# Reshaping a nanobody interface against an FHA domain

The target is an FHA domain-containing protein from the mammalian group Boreoeutheria, and the sequence used here may represent only one domain of it. Its site combines a strand surface bearing aliphatic, polar and acidic side chains with neighboring loops that present aromatic and charged groups.

Target sequence: MKAYLKSADGFFVLNKSTTIGKHVDSDLVLQSSDIDNHHALIEFNETEGSFVLQDFNSRNGTFVNECHIQNVAVKLIPGDILRFGSMGLTYELVIESPPQVSPASARSRMEMRGYAGARVQGRGWR

Starting nanobody (VHH) sequence: DVQLQESGGGLVQAGGSLRLSCAASGSISRFYVMGWWRQAPGKEREFVARITNFGTTILADSVKGRFTISIDSAENTLALQMNRLKPEDTAVYYCFAIDRDEYWGQGTQVTVSS

Numbering is sequential along each chain and follows no antibody convention. All structures and binding effects described here are computed, and none is measured.

In the starting model, the binder's CDR1 lies against target Gln54 and Phe56, and CDR2 covers target Lys16, Ser17, Leu41 and Glu43. CDR3 reaches target His23, Asp36, His38 and Asn57, while framework Trp37 rests on target Asp25. Each step alters the best design so far, called the incumbent, and is judged against it.

## Step 1: Glu102 to Asp

Shortening CDR3 Glu102 to Asp increases predicted affinity. The glutamate hydrogen-bonds to target His23 and His38, whereas the aspartate simply packs against His38. These contacts do not explain the gain, although a shorter side chain may keep the charge with less flexibility to restrain. Asp102 joins the incumbent.

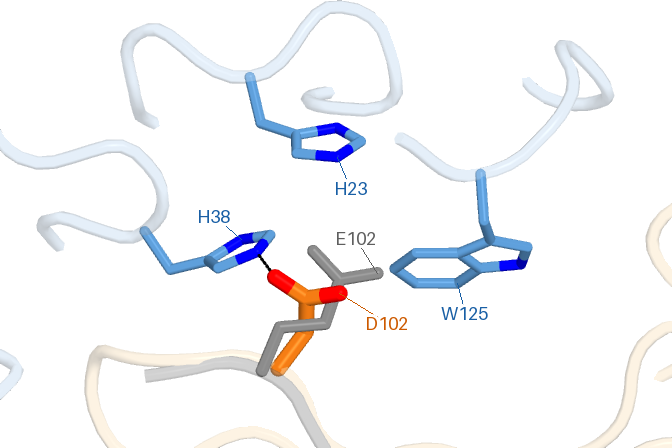
Glu102 to Asp near target His23 and His38, with the old side chain gray, the new one orange and target residues blue. These views use one predicted model apiece and draw its polar contacts as dashes; the text goes by what most predictions agree on, which may be fewer bonds.

## Step 2: Tyr32 to Asn

Changing CDR1 Tyr32 to Asn greatly reduces predicted binding. The tyrosine lies against target Gln54 and Phe56 and hydrogen-bonds to Asn71. Asparagine bonds to Gln54 and still touches Phe56, but loses Asn71. The pose shifts, and binder Phe54 leaves target Leu41. A small amide probably cannot replace the ring's reach and surface, so Tyr32 stays.

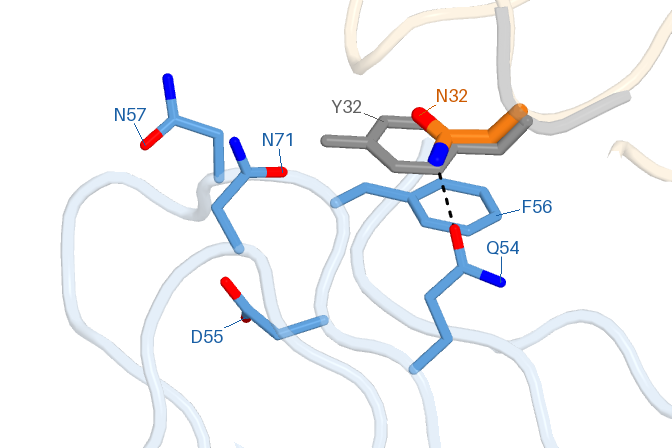
Tyr32 to Asn beside target Gln54, Phe56 and Asn71.

## Step 3: Ile58 to Tyr, Phe96 to Gly, Arg100 to Tyr, Asp102 to Phe

With Ile58 to Tyr in CDR2, and Phe96 to Gly, Arg100 to Tyr and Asp102 to Phe in CDR3, predicted affinity is far lower. No reliable pose emerges. In the incumbent, these positions contact target Lys16 and Ser17, Trp125, Asp36 and Asn57, and His38, respectively. Aromatic rings may suit the polar patch facing CDR3 poorly, but no single change can be blamed. All are discarded.

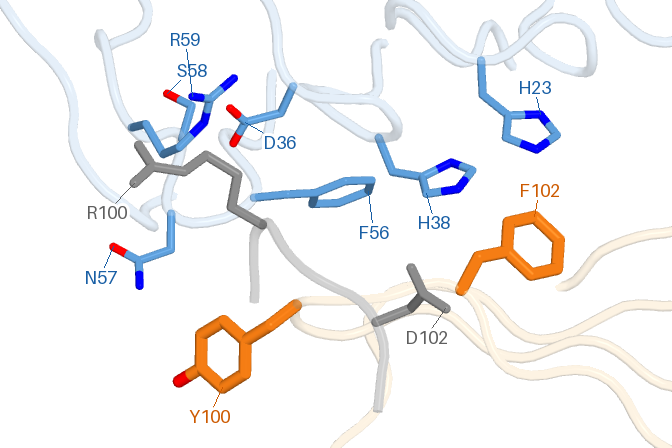
Arg100 to Tyr and Asp102 to Phe near target Asp36, His38, Asn57 and Arg59.

## Step 4: Asn53 to Tyr

The variant changing CDR2 Asn53 to Tyr is expected to be a stronger binder. Asparagine only grazes target Leu41 and Gln54. Tyrosine hydrogen-bonds to Gln54 and packs against it, and also against Arg123 and Trp125 in the target's C-terminal tail. The backbone of binder Ile28 gains a bond to Trp125. The ring appears to fill unused space between strand and tail, and Tyr53 is carried forward.

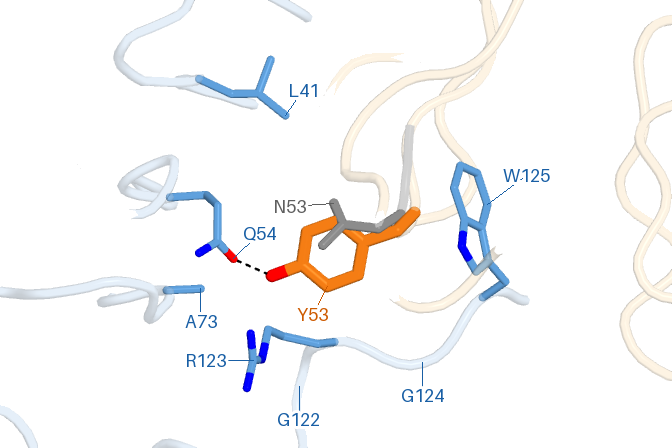
Asn53 to Tyr among target Gln54, Arg123 and Trp125.

## Step 5: Val33 to Thr, Arg50 to Lys, Ile51 to Lys, Ile58 to Val

Combining Val33 to Thr in CDR1 with Arg50 to Lys, Ile51 to Lys and Ile58 to Val in CDR2 is computed to be strongly unfavorable. The complex cannot be modelled with confidence. Arg50 normally bonds to the side chain and backbone of target Ser17 and forms a salt bridge with Asp27, a network lysine may struggle to reproduce. Lys51 also puts charge where isoleucine meets target Trp125. Either could contribute, and the incumbent stands.

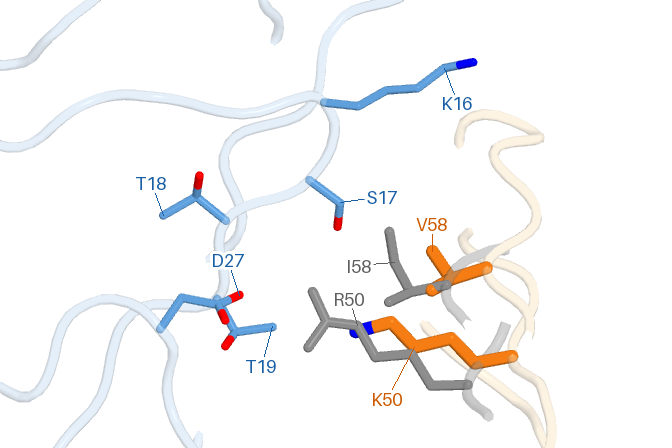
Arg50 to Lys and Ile58 to Val near target Lys16, Ser17 and Asp27.

## Step 6: Tyr32 to Asn, Tyr53 to Trp, Arg100 to Leu, Asp101 to Ile

Predicted affinity decreases sharply with Tyr32 to Asn, Tyr53 to Trp, Arg100 to Leu and Asp101 to Ile, which span all three CDRs. There is no dependable pose to inspect. Asn32 is already costly alone, and Leu100 lacks the side-chain donors that let arginine bond to the backbone of target Asn57. The set is dropped, revealing little about Trp53 or Ile101 individually.

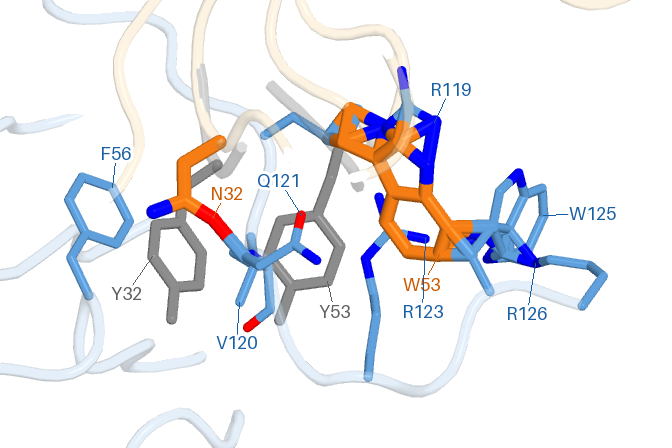
Tyr53 to Trp and Tyr32 to Asn near target Phe56, Arg123 and Trp125.

## Step 7: Ile28 to Thr, Tyr32 to Phe, Phe54 to Tyr, Gly55 to Ala

Pairing Ile28 to Thr and Tyr32 to Phe in CDR1 with Phe54 to Tyr and Gly55 to Ala in CDR2 gives much lower predicted affinity. The pose moves, and Thr28 loses target Trp125. Phe32 keeps its packing but has no hydroxyl for target Asn71. Tyr54 retains only target Val52 from a patch that includes Leu41, Glu43 and Ala73, while position 55 remains without steady contact. The damage cannot be apportioned, and nothing is kept.

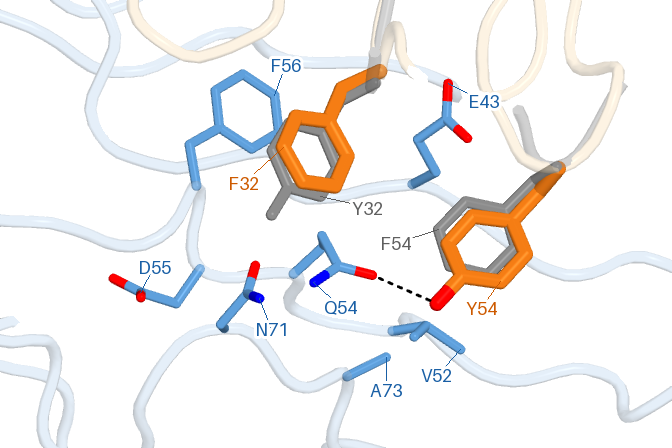
Tyr32 to Phe and Phe54 to Tyr near target Val52, Gln54, Phe56 and Asn71.

## Step 8: Thr56 to Arg

When CDR2 Thr56 changes to Arg, predicted binding is reduced. Threonine hydrogen-bonds to target Glu43. Arginine instead reaches the backbone of target Phe44 and forms a salt bridge with Glu46, but binder Thr57 and Ile58 lose their contacts with target Lys16. The new ion pair apparently fails to repay the disturbance to the loop, so Thr56 remains.

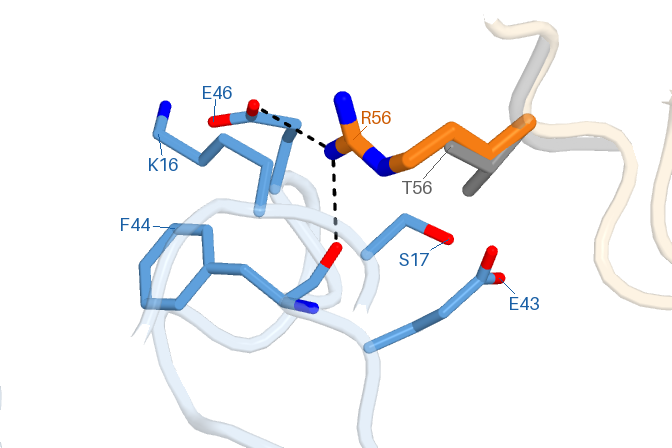
Thr56 to Arg near target Lys16, Glu43, Phe44 and Glu46.

## Step 9: Arg30 to Ser

Changing CDR1 Arg30 to Ser leaves predicted binding essentially unchanged. Neither residue contacts the target steadily, which is consistent with an exposed position where charge matters little. The incumbent keeps Arg30.

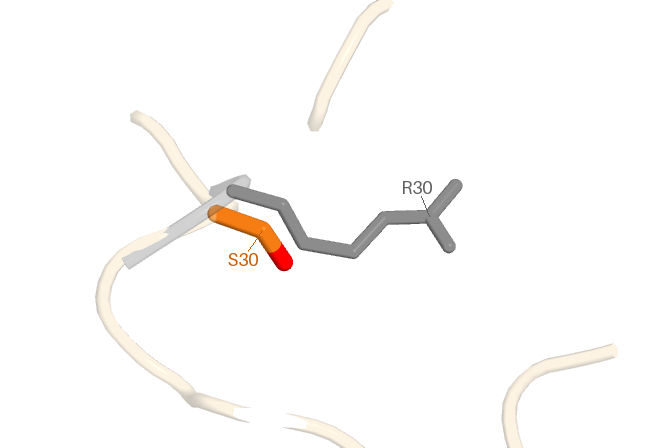
Arg30 to Ser, with no target residue close enough to be drawn.

## Step 10: Asp99 to Leu

With CDR3 Asp99 changed to Leu, the design is expected to be a much weaker binder. Both residues merely brush target Phe56, so direct contacts offer no explanation. Elsewhere, binder Phe54 leaves target Ala73, and Asp102 loses a hydrogen bond that it makes to target His38 in the incumbent. Asp99 may help shape CDR3, and it is retained.

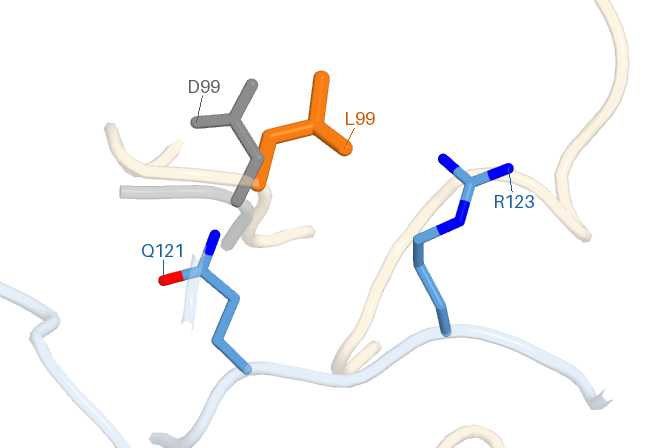
Asp99 to Leu with target Gln121 and Arg123.

## Step 11: Arg100 to His

Changing CDR3 Arg100 to His decreases predicted affinity. Arginine packs against target Asp36 and Arg59 and bonds to the backbone of Asn57. Histidine keeps the packing and bonds to Asp36, but loses Asn57. Arginine's reach seems to outweigh any repulsion from target Arg59, and Arg100 stays.

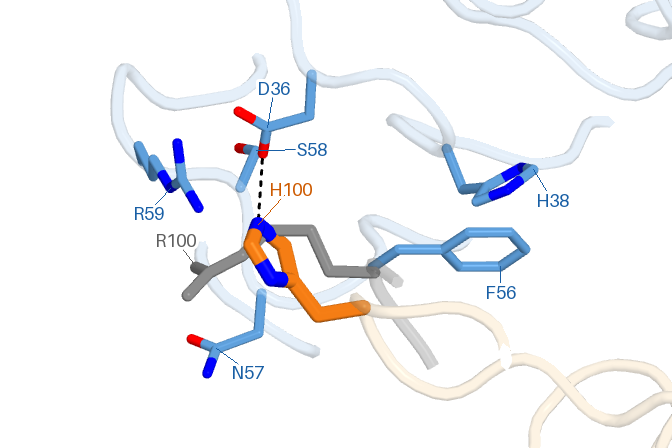
Arg100 to His beside target Asp36, Asn57 and Arg59.

## Step 12: Arg30 to Ser, Val33 to Ile, Phe54 to Met, Asp101 to Gly

Predicted binding is improved by the combination of Arg30 to Ser, Val33 to Ile, Phe54 to Met and Asp101 to Gly. The Ser30 backbone now bonds to target Arg123, and Ile33 packs against target Phe56, which valine scarcely reaches. Met54 covers less than phenylalanine but keeps target Glu43 and Val52. Position 101 stays marginal, and binder Arg100 no longer packs against target Arg59.

Closer packing at position 33 is a plausible contributor, but it is not isolated, and Ser30 alone is neutral. All four changes enter the incumbent.

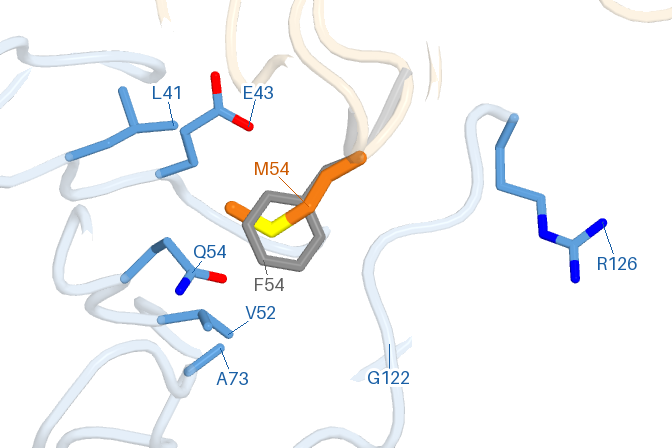
Phe54 to Met near target Leu41, Glu43, Val52 and Ala73.

## Step 13: Thr52 to Met

Changing CDR2 Thr52 to Met is computed to be highly unfavorable. Both residues pack against target Leu41 and Glu43, but only threonine hydrogen-bonds to Glu43. Methionine adds contact with target Ser17, and the backbone of binder Thr56 picks up a bond to Glu43. These gains apparently cannot replace a compact hydroxyl-bearing side chain beside the carboxylate, so Thr52 is kept.

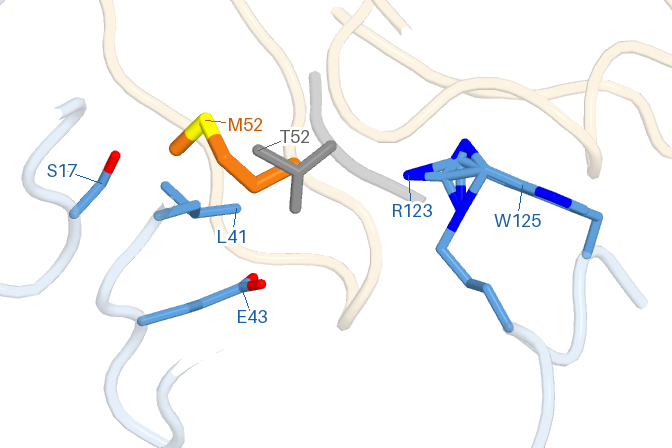
Thr52 to Met beside target Ser17, Leu41 and Glu43.

## Step 14: Gly55 to Leu

After CDR2 Gly55 changes to Leu, predicted affinity is about the same. A glancing contact with target Arg126 gives way to one with Trp125, and the backbone of binder Phe31 gains a bond to Trp125. The position seems to have room for bulk without rewarding it. Gly55 remains.

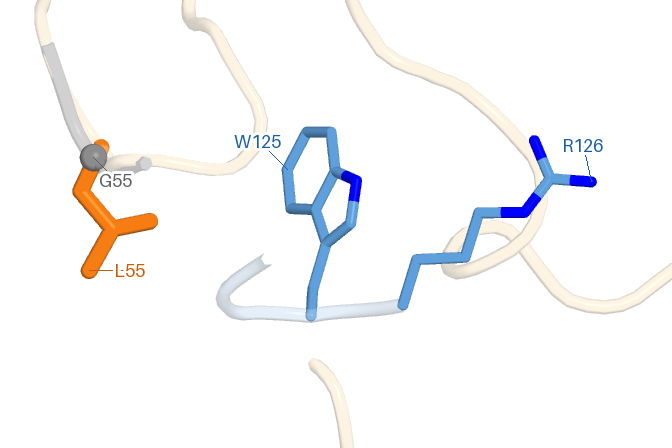
Gly55 to Leu near target Trp125 and Arg126.

## Step 15: Tyr53 to Asp

Predicted affinity decreases steeply when CDR2 Tyr53 changes to Asp. Tyrosine engages target Gln54, Arg123 and Trp125, with a backbone bond to Arg126, whereas aspartate makes no lasting contact. Binder Ser30, Tyr32 and Met34 also lose contacts with the tail. Despite the nearby arginines, ring surface appears more useful here than negative charge, and Tyr53 stays.

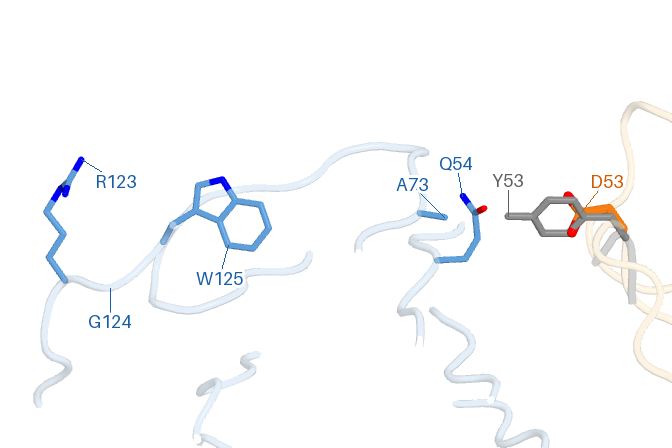
Tyr53 to Asp near target Gln54, Arg123 and Trp125.

## Step 16: Tyr53 to Phe, Thr56 to Ser, Thr57 to Ser, Gly101 to Arg

Predicted affinity is lower with Tyr53 to Phe, Thr56 to Ser and Thr57 to Ser in CDR2, plus Gly101 to Arg in CDR3. Phe53 packs against target Gln54 but loses the hydrogen bond and the tail contacts. Ser56 still bonds to target Glu43 but gives up threonine's packing. Ser57 preserves the backbone bond to target Lys16, and Arg101 hardly reaches the target. The losses at positions 53 and 56 are plausible causes, and the incumbent stands.

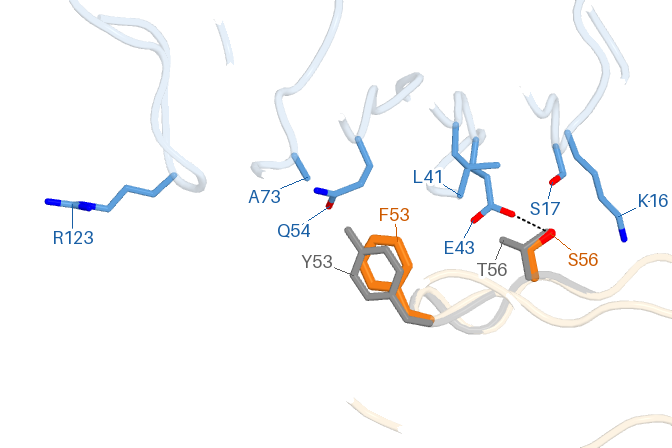
Tyr53 to Phe and Thr56 to Ser near target Lys16, Glu43, Gln54 and Arg123.

## Step 17: Ile33 to Val, Tyr53 to Asn, Ile58 to Thr, Gly101 to Asp

Changing Ile33 to Val, Tyr53 to Asn and Gly101 to Asp, all starting residues, together with Ile58 to Thr, reduces predicted binding. Val33, Asn53 and Thr58 only skim target Phe56, Gln54 and Ser17, respectively, and position 101 remains peripheral. Binder Ile28, Ser30 and Tyr32 lose contacts with the tail. The smaller side chains probably leave the interface underpacked, and the variant is set aside.

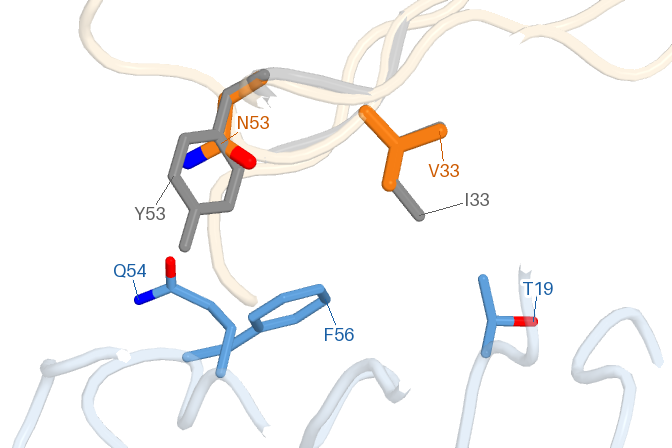
Tyr53 to Asn and Ile33 to Val near target Gln54 and Phe56, with the old binder laid onto the new pose.

## Step 18: Ile28 to Tyr, Arg50 to Leu, Tyr53 to Leu, Thr56 to Glu

The variant with Ile28 to Tyr in CDR1 and Arg50 to Leu, Tyr53 to Leu and Thr56 to Glu in CDR2 is expected to be a far weaker binder. Its placement on the target is uncertain. Leucine cannot supply Arg50's salt bridge to target Asp27 or Tyr53's bond to target Gln54, and Glu56 would put an acid beside target Glu43. These liabilities cannot be separated, and no change is adopted.

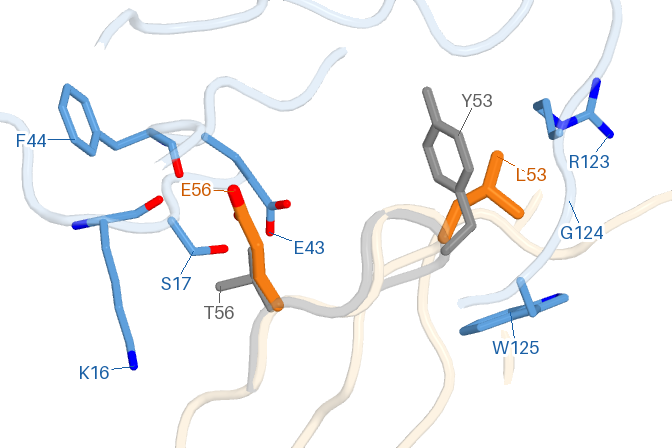
Tyr53 to Leu and Thr56 to Glu near target Glu43, Arg123 and Trp125, with the variant laid onto the earlier design's pose.

## What this target wants from a binder

The best design is the incumbent from step 12, carrying Ser30, Ile33, Tyr53, Met54, Gly101 and Asp102. Its interface is modelled with confidence, and its predicted affinity is far higher than that of the starting nanobody.

Final sequence: DVQLQESGGGLVQAGGSLRLSCAASGSISSFYIMGWWRQAPGKEREFVARITYMGTTILADSVKGRFTISIDSAENTLALQMNRLKPEDTAVYYCFAIDRGDYWGQGTQVTVSS

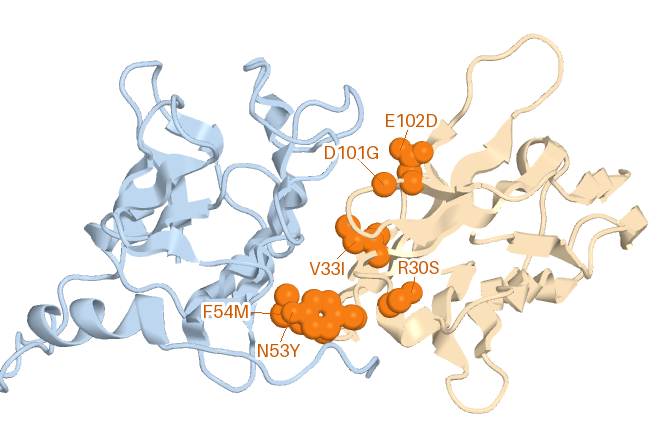
The whole final complex, with the target pale blue, the binder pale orange and side chains that differ from the start as orange spheres.

The predictions favor tyrosines at binder positions 32 and 53, each offering a ring for packing and a hydroxyl for hydrogen bonding. Tyr32 meets target Gln54, Phe56 and Asn71, while Tyr53 links target Gln54 to the tail around Trp125. They also favor compact threonines at positions 52 and 56 beside target Glu43. In CDR3, they prefer Arg100 reaching the backbone of target Asn57, Asp102 against target His38, and Asp99, whose role appears indirect.

Arg50 facing target Ser17 and Asp27, Ile33 against target Phe56, and Ile58 against target Lys16 and Ser17 look useful, although none is tested alone. Positions 30 and 55 tolerate the single changes tried. The predictions argue against small polar replacements for either tyrosine, long side chains in place of either threonine, and leucine at position 99, even when such a change brings new contacts of its own.